# Recognition of a strand and its flanking helices in a DUF4262 protein

A histidine in a beta strand marked the middle of the binding site on the DUF4262 domain-containing protein from Actinomycetes, offering both a backbone to pair with and a ring to lean against. A 64-residue minibinder was modelled against this strand and the helices beside it. All structures and binding effects described here were predicted by computation, not measured.

Target sequence: MSRTAIPLTPRSGLAATIDPTMPEIASAIDRHGMHVVHIGERCDCGECTAAPLPPDQRFGYTIGLTGVGHPELMVRGLGARETAELLSRWGNTVLSGEVFDAGHLLCEGSGGPTWELVPVRRPSRTLVLAGRYYRTAGTGGLSALELIPARRPCPCEVCD

Starting binder sequence: QHRKGDRVGYWIGISIDPIDEDDDEVEYLATMNKVKITEDANGNLTFERLKKFTLRFRQPKPRR

Folding the sequences together gives this model.
Amino acid sequence: MSRTAIPLTPRSGLAATIDPTMPEIASAIDRHGMHVVHIGERCDCGECTAAPLPPDQRFGYTIGLTGVGHPELMVRGLGARETAELLSRWGNTVLSGEVFDAGHLLCEGSGGPTWELVPVRRPSRTLVLAGRYYRTAGTGGLSALELIPARRPCPCEVCD
Amino acid sequence: QHRKGDRVGYWIGISIDPIDEDDDEVEYLATMNKVKITEDANGNLTFERLKKFTLRFRQPKPRR
Repeated sequence: MSRTAIPLTPRSGLAATIDPTMPEIASAIDRHGMHVVHIGERCDCGECTAAPLPPDQRFGYTIGLTGVGHPELMVRGLGARETAELLSRWGNTVLSGEVFDAGHLLCEGSGGPTWELVPVRRPSRTLVLAGRYYRTAGTGGLSALELIPARRPCPCEVCD
Repeated sequence: QHRKGDRVGYWIGISIDPIDEDDDEVEYLATMNKVKITEDANGNLTFERLKKFTLRFRQPKPRR
């Protein structure tokens, strides 16, 4: 027997009941246009107030914005709460019809941080669950924009 | 995480649902579903649900 065929057994049906990720993602997208994923290793107790980790160790991203023709949004270095709040704000802004591109600044206002959007170079290698979801759905063209701390001041100080 | 063939990761699925709104803001309920994902040497994934928790936050409405 070669390995060219995917084995099908009575137990392979259990994979659908064991894998909670794709149904949860699909349900959130159906209800509200997006889902958010957070990947972190620090602590799962809810008490961790650790300083921001390097961007490559903690990150989160949206899944669903591709469905409205927009890159997904991604952020590094935040905990799950901050990730949810940030990506909800800007993801819902995209779902309301706004279009963002690389180089745009996103201002939180009221002394909050300003974010700059930069392209994610290899989105399928970073946004693994988004890639998996969209392959199942037959959607191509995964792209993403990362929110990084702005390297230049908010432009509202330049209005004169 | 460089153990014999297996890779372990943690994923938090965050479902963000509007639960209330006024003229200016929407209140959201974020449901955090933490899952441990183990990948074996053949690429097979297994999933273990860990603790689930919720939190609430308010945000300005997106413009139309």

That histidine was His38. The binder's first strand paired with the target's through backbone hydrogen bonds from Ile12 to target His38 and from Ile14 to target Val36, while binder Asp17 formed a salt bridge with target Arg31. The second and third strands reached the target helix bearing Ala80, Arg81, Glu85, Ser88 and Asn92.

A script chose the replacements. Each candidate was made from the best design so far and compared with it, and only improvements were carried forward.

## The paired strands

The first candidate changed binder Gly13 to Leu and Leu55 to Tyr, and was more likely to bind, by the model. Glycine had only grazed the target strand, whereas leucine rested against target Thr21, His35 and Val37, plausibly filling empty space. On the third strand, Tyr55 kept leucine's contact with target Arg81 and added a hydrogen bond to its backbone. The binder also shifted, and neither replacement could be credited alone. Both were kept.

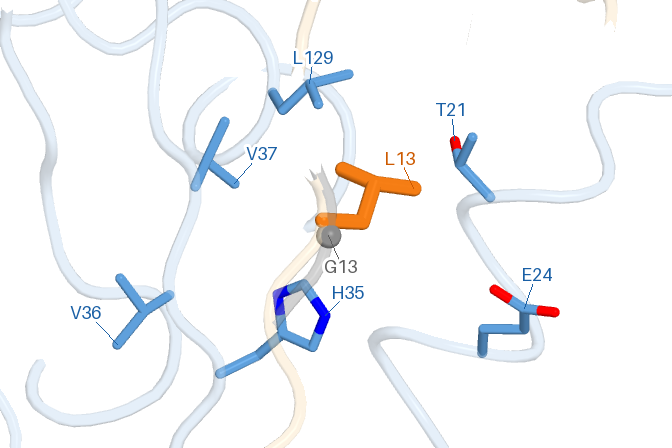
Binder Gly13 to Leu near target Thr21, His35 and Val37, with the old residue in gray, the new in orange and target residues in blue. Only one of the repeated predictions is pictured each time, with dashes for its possible hydrogen bonds; only those that persist from model to model count as bonds in the text.

Next, binder Trp11 to Gly and Ile12 to Trp were predicted to stabilize the complex. Position 11 gave up its packing against target Ile39 and Leu129. Trp12 preserved the backbone bond to target His38 and lay against His38 and Ala80, where isoleucine had been touching Glu41. As the binder resettled, its Tyr10 paired with the backbone of target Gly40, Phe47 reached target Leu129 and Phe53 met target Arg81, although hydrogen bonds to target Arg81 and Ser96 were lost. Moving the bulky ring to the strand's other face may have allowed the longer pairing. This became the best design so far.

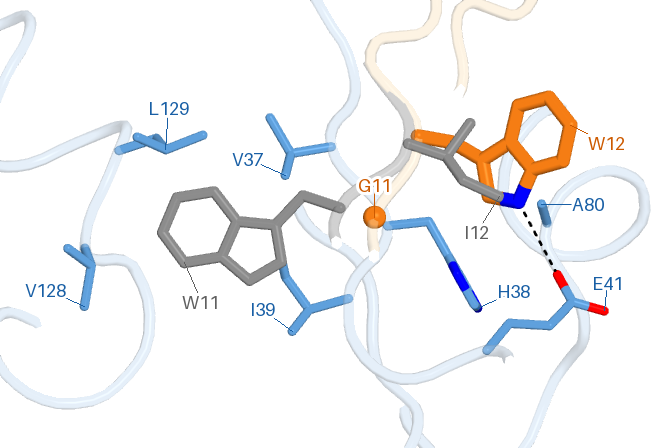
Binder Trp11 to Gly and Ile12 to Trp, with target His38, Ile39, Ala80 and Leu129.

## The helix face and the ends of the first strand

With binder Met32 to Tyr and Tyr55 to Gln, the candidate was far less likely to bind, by the model. Met32, on the second strand, had covered target Ala80 and Arg81, while Tyr55 lay against Arg81 and by now donated a hydrogen bond to Glu85. Disturbing both partners of that arginine may have been costly, but the model could not place the binder reliably enough to show new contacts.

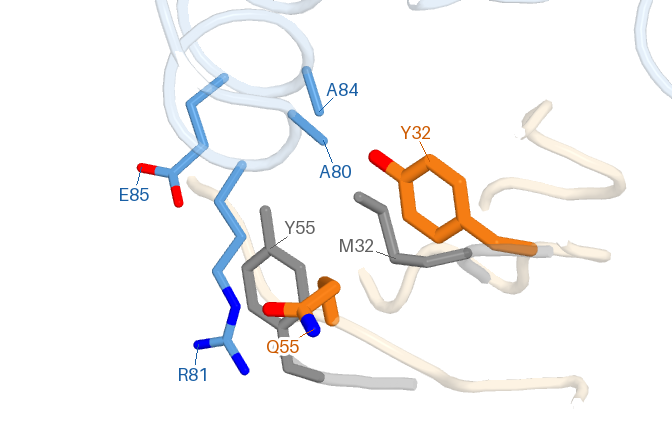
Binder Met32 to Tyr and Tyr55 to Gln, overlaid on the earlier pose beside target Ala80, Arg81 and Glu85.

Binder Gly9 to Tyr and Asp20 to Glu, toward opposite ends of the first strand, were computed to be unfavorable. Tyr9 reached target Ile39 and Arg42, which glycine had not, and position 20 had no lasting contact in either form. The binder moved, however, separating its Phe53 from target Arg81 and breaking the hydrogen bond from Gln59 to target Ser88.

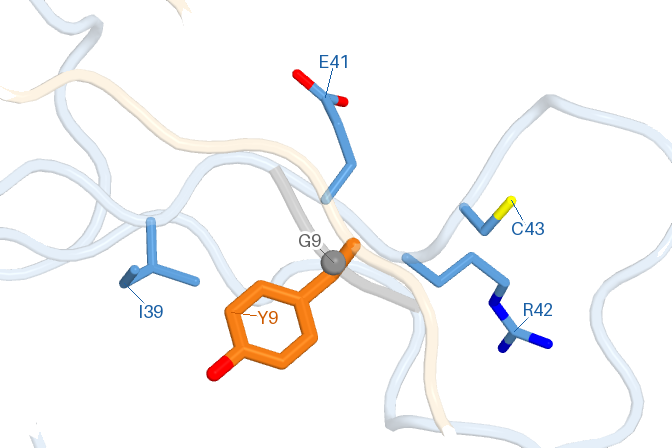
Binder Gly9 to Tyr near target Ile39 and Arg42, with the old binder overlaid on the new pose.

Changing binder Asn44 to Glu and Phe53 to Lys left predicted stability about the same. Neither new third-strand residue held on to the target, so the phenyl ring's contact with target Arg81 disappeared, along with some packing elsewhere. Binder Tyr55 switched its hydrogen bond from target Glu85 to the Arg81 backbone. The ring at position 53 appeared dispensable.

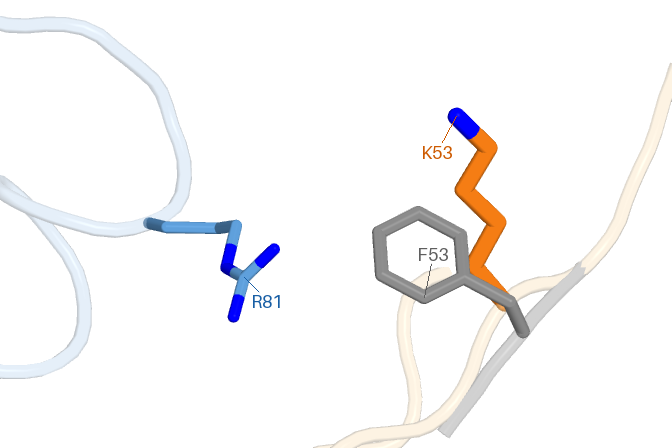
Binder Phe53 to Lys beside target Arg81.

The pair of binder Met32 to Leu and Gln59 to Lys was predicted to destabilize the complex greatly. No dependable arrangement emerged. Gln59, on the third strand, had hydrogen-bonded to target Ser88 and the backbones of Glu85 and Arg89. An amide can both donate and accept such bonds, whereas charged lysine only donates. That difference could have mattered, as could branched leucine replacing flexible methionine against target Ala80 and Arg81.

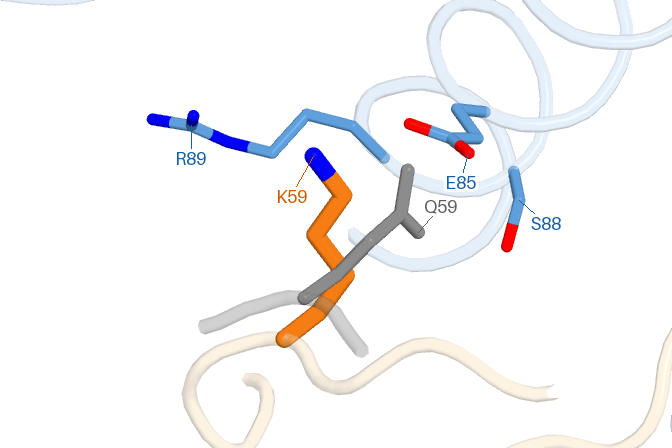
Binder Gln59 to Lys with target Glu85, Ser88 and Arg89.

## The margins of the sheet

Binder Val8 to Thr and Ser15 to Thr were computed to be roughly neutral. Position 8 remained without a steady partner, and Thr15 skimmed target Ala28, Arg31 and His35 just as serine had. Its extra methyl group seemed to fit without adding useful packing.

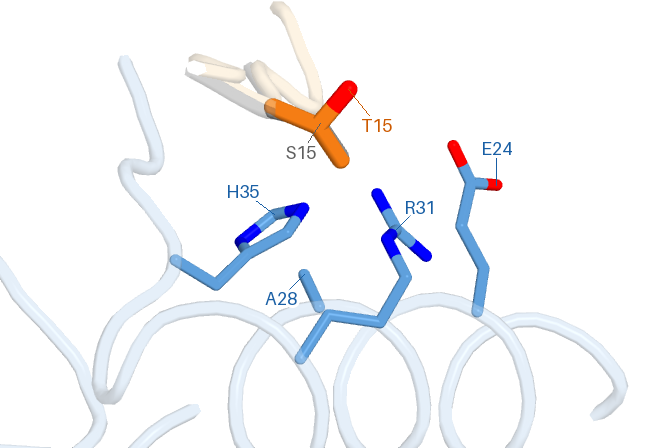
Binder Ser15 to Thr near target Ala28, Arg31 and His35.

A candidate combining binder Gly9 to Tyr with Asn44 to Glu was about as likely to bind as the best design so far, by the model. Glu44 came just within reach of target Arg132, without a salt bridge, and this time Tyr9 found no lasting contact. The earlier setback with Tyr9 may therefore have depended on Asp20 to Glu, though the contacts did not show how.

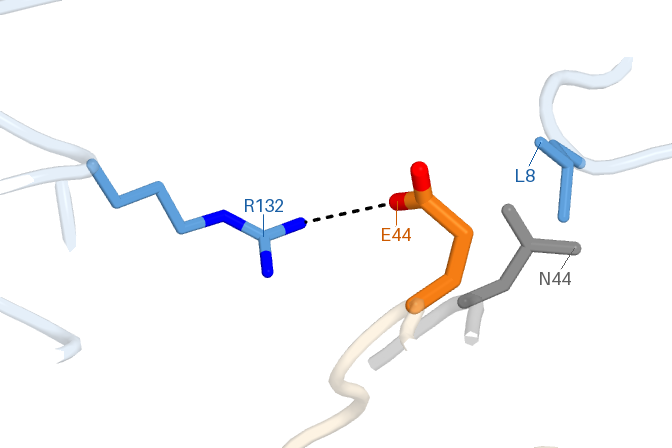
Binder Asn44 to Glu with target Leu8 and Arg132.

## The helices on either side of the target strand

Binder Tyr28 to Asn and Met32 to Tyr, both on the second strand, made binding less likely, by the model. Tyr28 had touched and hydrogen-bonded to target Asn92, but the shorter asparagine only brushed Ser88. Tyr32 retained contact with target Ala80 and Arg81 and added Ala84, while binder Phe53 left Arg81. Lost reach at position 28 or crowding at position 32 could each have contributed.

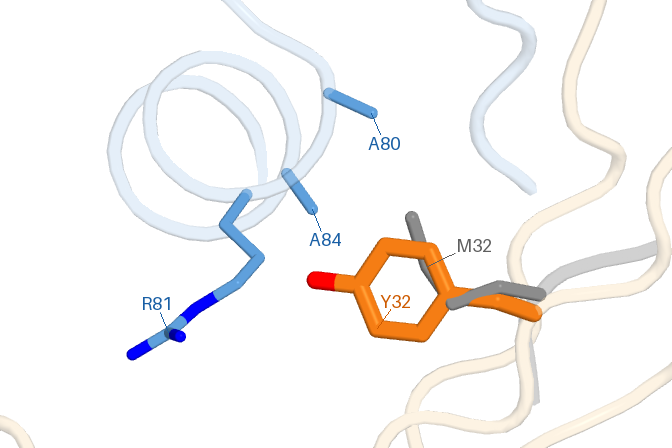
Binder Met32 to Tyr beside target Ala80, Arg81 and Ala84.

Little change in stability was predicted for binder Leu13 to Phe with Leu45 to Phe. Phe13 kept target His35 and exchanged Thr21 for Ile25, Val37 and Leu129. On the third strand, Phe45 settled against target Val128 and Arg132, which leucine had scarcely reached. Binder Asn33 lost a hydrogen bond to target Glu24. The larger rings were accommodated, but their broader contact brought no clear computed gain.

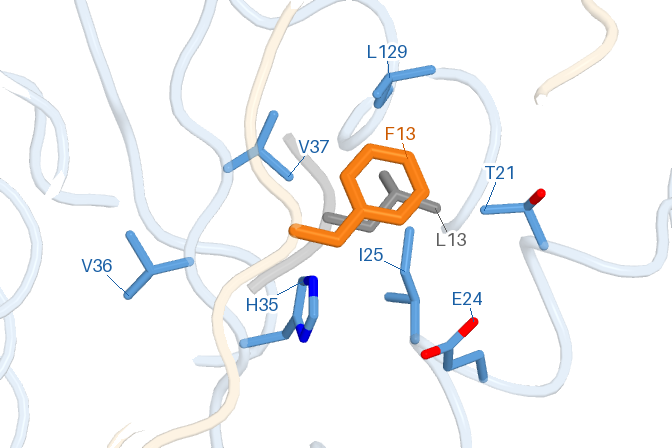
Binder Leu13 to Phe among target Thr21, Ile25, His35, Val37 and Leu129.

The computed effect of binder Leu45 to Gly and Phe57 to Tyr was unfavorable. Gly45 traded faint contacts with target Val128 and Arg132 for an equally faint one with Ile18. Tyr57 stayed against target Glu85 and hydrogen-bonded to Ser88, where phenylalanine had simply packed. The binder shifted, losing the packing of Tyr28 against target Asn92 and Pro62 against target Ser96. Either the added hydroxyl or a strand loosened by glycine might have caused the movement.

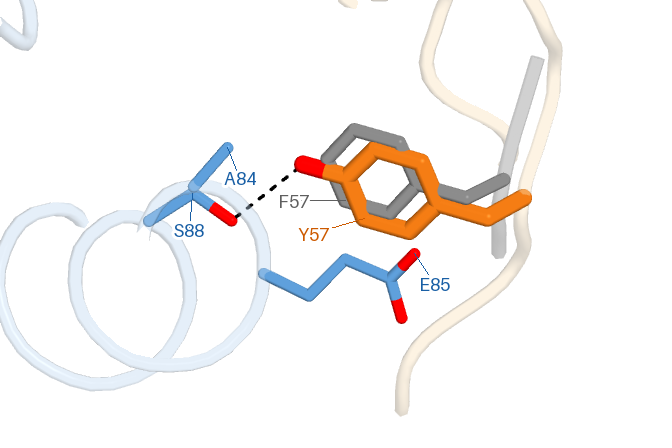
Binder Phe57 to Tyr with target Ala84, Glu85 and Ser88.

## The nonpolar contacts of the sheet

Together, binder Tyr10 to Ile and Leu13 to Asp were predicted to destabilize the complex. Ile10 kept tyrosine's contacts with target Gly40 and Arg42, added a backbone bond to Glu41 and reached Cys43. Asp13 gained a hydrogen bond to target His35 but also lay against Glu24, which lost its bond to binder Asn33. A carboxylate beside another acid, in a place that accepted leucine and phenylalanine, was a plausible liability.

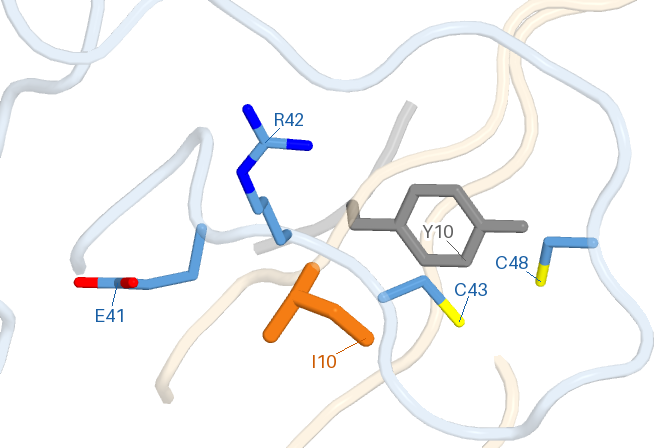
Binder Tyr10 to Ile near target Glu41, Arg42 and Cys43.

After binder Phe47 to His and Phe57 to Trp, binding was much less likely, by the model. These third-strand rings had served opposite sides of the site, Phe47 at target Thr21 and Leu129, and Phe57 at target Glu85 and Ser88. Histidine may have been too polar or tryptophan too large, but the candidate's position was too uncertain to tell.

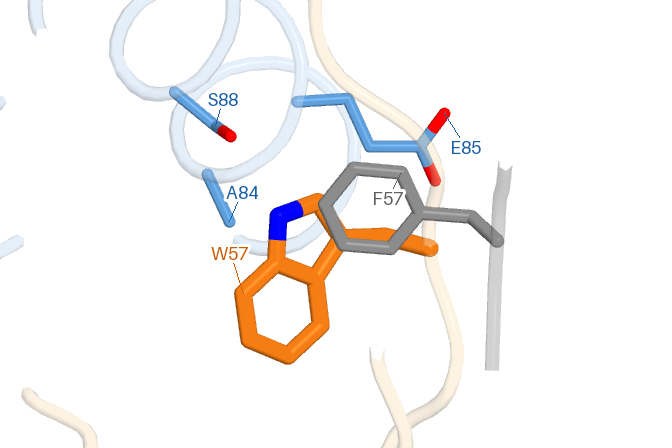
Binder Phe57 to Trp, superimposed on the earlier pose near target Ala84, Glu85 and Ser88.

Binder Ile14 to Leu with Tyr28 to Glu was computed to be strongly unfavorable. Leu14 retained isoleucine's backbone bonds and its packing against target Val36 and Ala84, whereas Glu28 lost the hydrogen bond to target Asn92 and hardly touched it. The binder moved, and its Phe53, Phe57 and Gln59 each lost a contact with the same helix. This suggested a role for Tyr28, although the altered branching at position 14 could also have displaced the sheet.

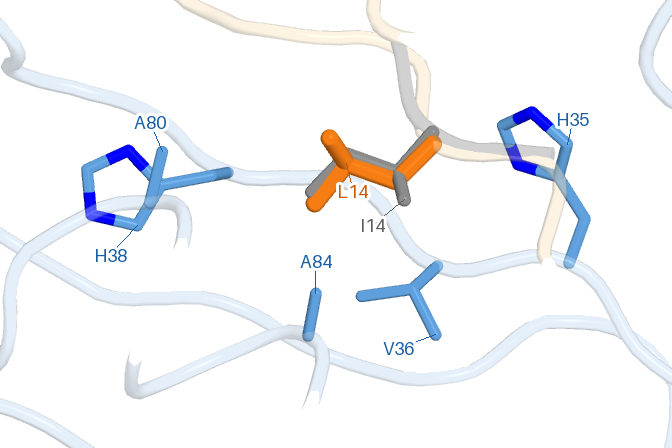
Binder Ile14 to Leu among target His35, Val36, His38 and Ala84.

A large destabilization was predicted for binder Gly11 to Ala and Gln59 to Lys. Lys59 rested against target Glu85 but made none of glutamine's hydrogen bonds. Ala11, like glycine, only grazed the target strand, yet binder Tyr10 lost its pairing with target Gly40 and Trp12 its packing against target His38. Both Lys59 candidates had thus fared very poorly, implicating the lost amide without isolating it.

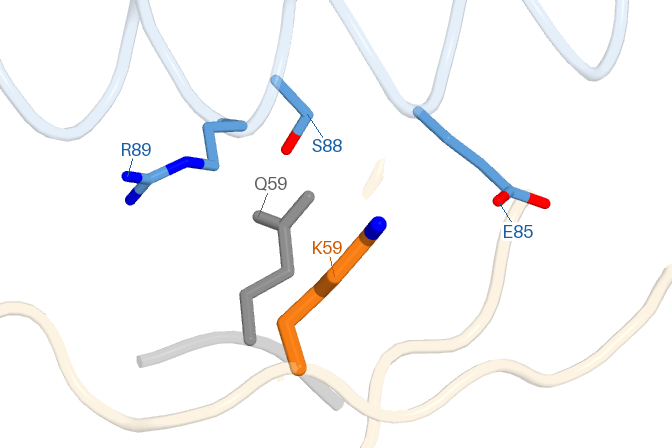
Binder Gln59 to Lys beside target Glu85, Ser88 and Arg89.

## From the sheet to the loops and tail

Binder Asp22 to Ser, in a loop, and Glu48 to Gln, on the third strand, were computed to be neither favorable nor unfavorable. Neither position engaged the target steadily before or after, consistent with these negative charges contributing little to recognition.

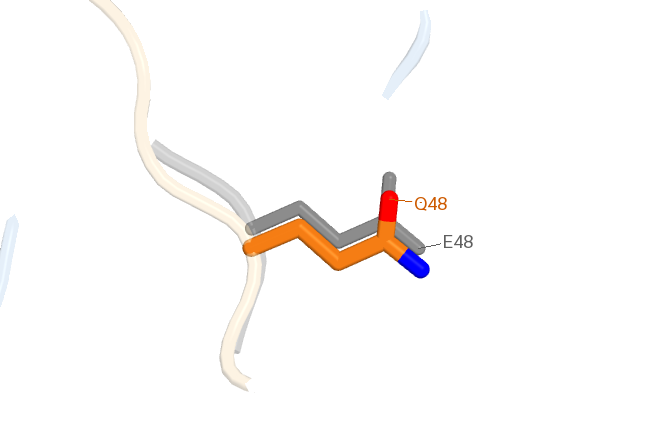
Binder Glu48 to Gln, with no target residue near enough to be drawn.

The candidate carrying binder Met32 to Ser and Pro62 to Leu was far less likely to bind, by the model. Small, polar serine no longer reached target Ala80 and Arg81, and binder Phe53 and Tyr55 lost their respective links to target Arg81 and Glu85. In the tail, Leu62 kept proline's contacts with target Asn92 and Thr93 but not Ser96. The fit appeared to have loosened at both ends of the helix.

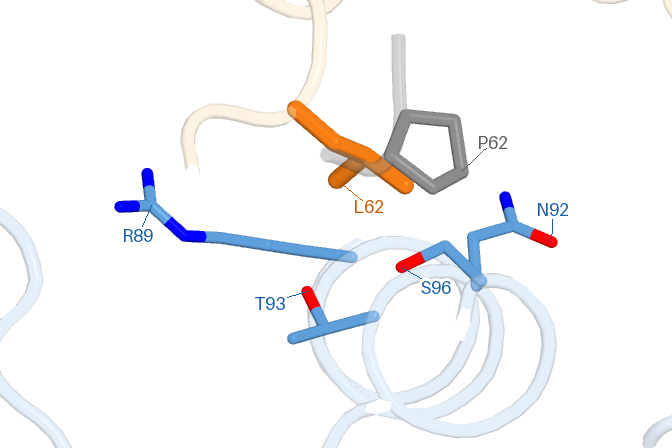
Binder Pro62 to Leu near target Asn92, Thr93 and Ser96.

Replacements of binder Ile14 to Arg and Pro60 to Val were predicted to destabilize the complex severely, and the binder could not be placed with confidence. Ile14 had nestled against target Val36 and Ala84, a nonpolar setting probably ill suited to a long, charged side chain. Pro60 had only brushed target Arg89, though it might have helped shape the backbone next to Gln59.

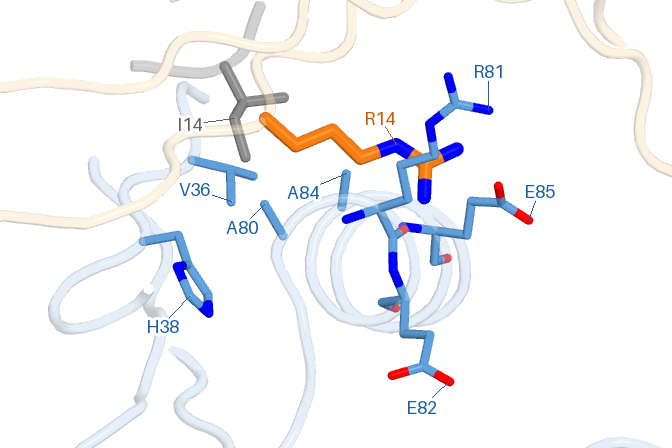
Binder Ile14 to Arg, overlaid on the earlier pose among target Val36, His38, Ala80 and Ala84.

Binder Phe53 to Tyr and Arg64 to Gln left the likelihood of binding about the same, by the model. Tyr53 lost steady contact with target Arg81, and the terminal Gln64 only skimmed target Ser96, where arginine had packed. Binder Asp17 also let go of target His32. These contacts seemed to matter little in this candidate.

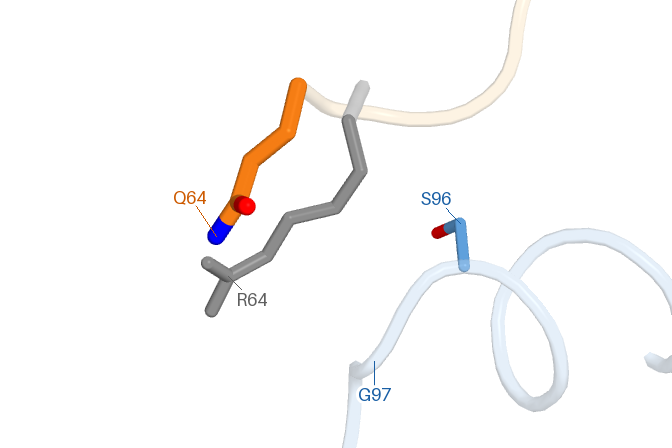
Binder Arg64 to Gln with target Ser96 and Gly97.

## The whole interface

The best design overall was the second candidate, carrying Trp11 to Gly, Ile12 to Trp, Gly13 to Leu and Leu55 to Tyr. By the model, it was far more likely to bind than the starting design, and its interface was predicted with confidence.

Final binder sequence: QHRKGDRVGYGWLISIDPIDEDDDEVEYLATMNKVKITEDANGNLTFERLKKFTYRFRQPKPRR

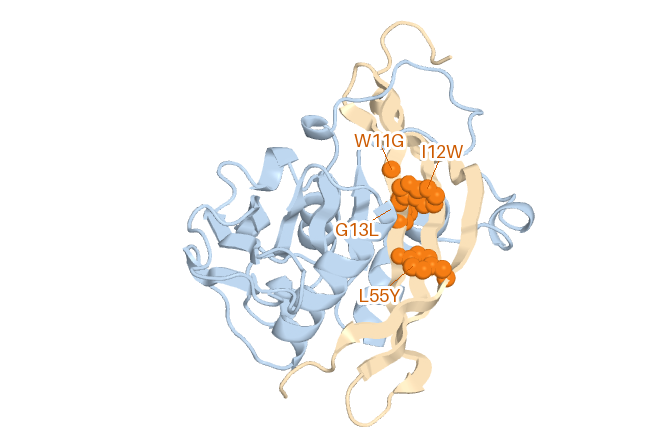
The final complex, with the target in pale blue, the binder in pale orange and side chains that differ from the start as orange spheres.

The predictions favored a binder strand paired with target Val36, His38 and Gly40 through positions 14, 12 and 10. Along it, the best combination placed glycine at 11, tryptophan at 12, a sizeable nonpolar residue at 13 and isoleucine at 14. Binder Phe47 covered target Thr21 and Leu129. Salt bridges joined binder Asp17, Arg49 and Lys51 to target Arg31, Glu24 and Asp44, respectively, though those positions were never varied.

Along the target helix from Ala80 to Ser96, the predictions favored flexible, nonpolar methionine at binder position 32, hydrogen-bonding tyrosines at 28 and 55, phenylalanine at 57 and the glutamine amide at 59. Because replacements came in pairs, these individual preferences remained inferences. The changes to avoid, on this evidence, were charge at 13 or 14, lysine at 59, shorter polar residues at 28 or 55, and reshaping the side chains at 32, 47 or 57. New local contacts did not by themselves make a design better, and the model favored keeping the strand pairing and the helix contacts intact together.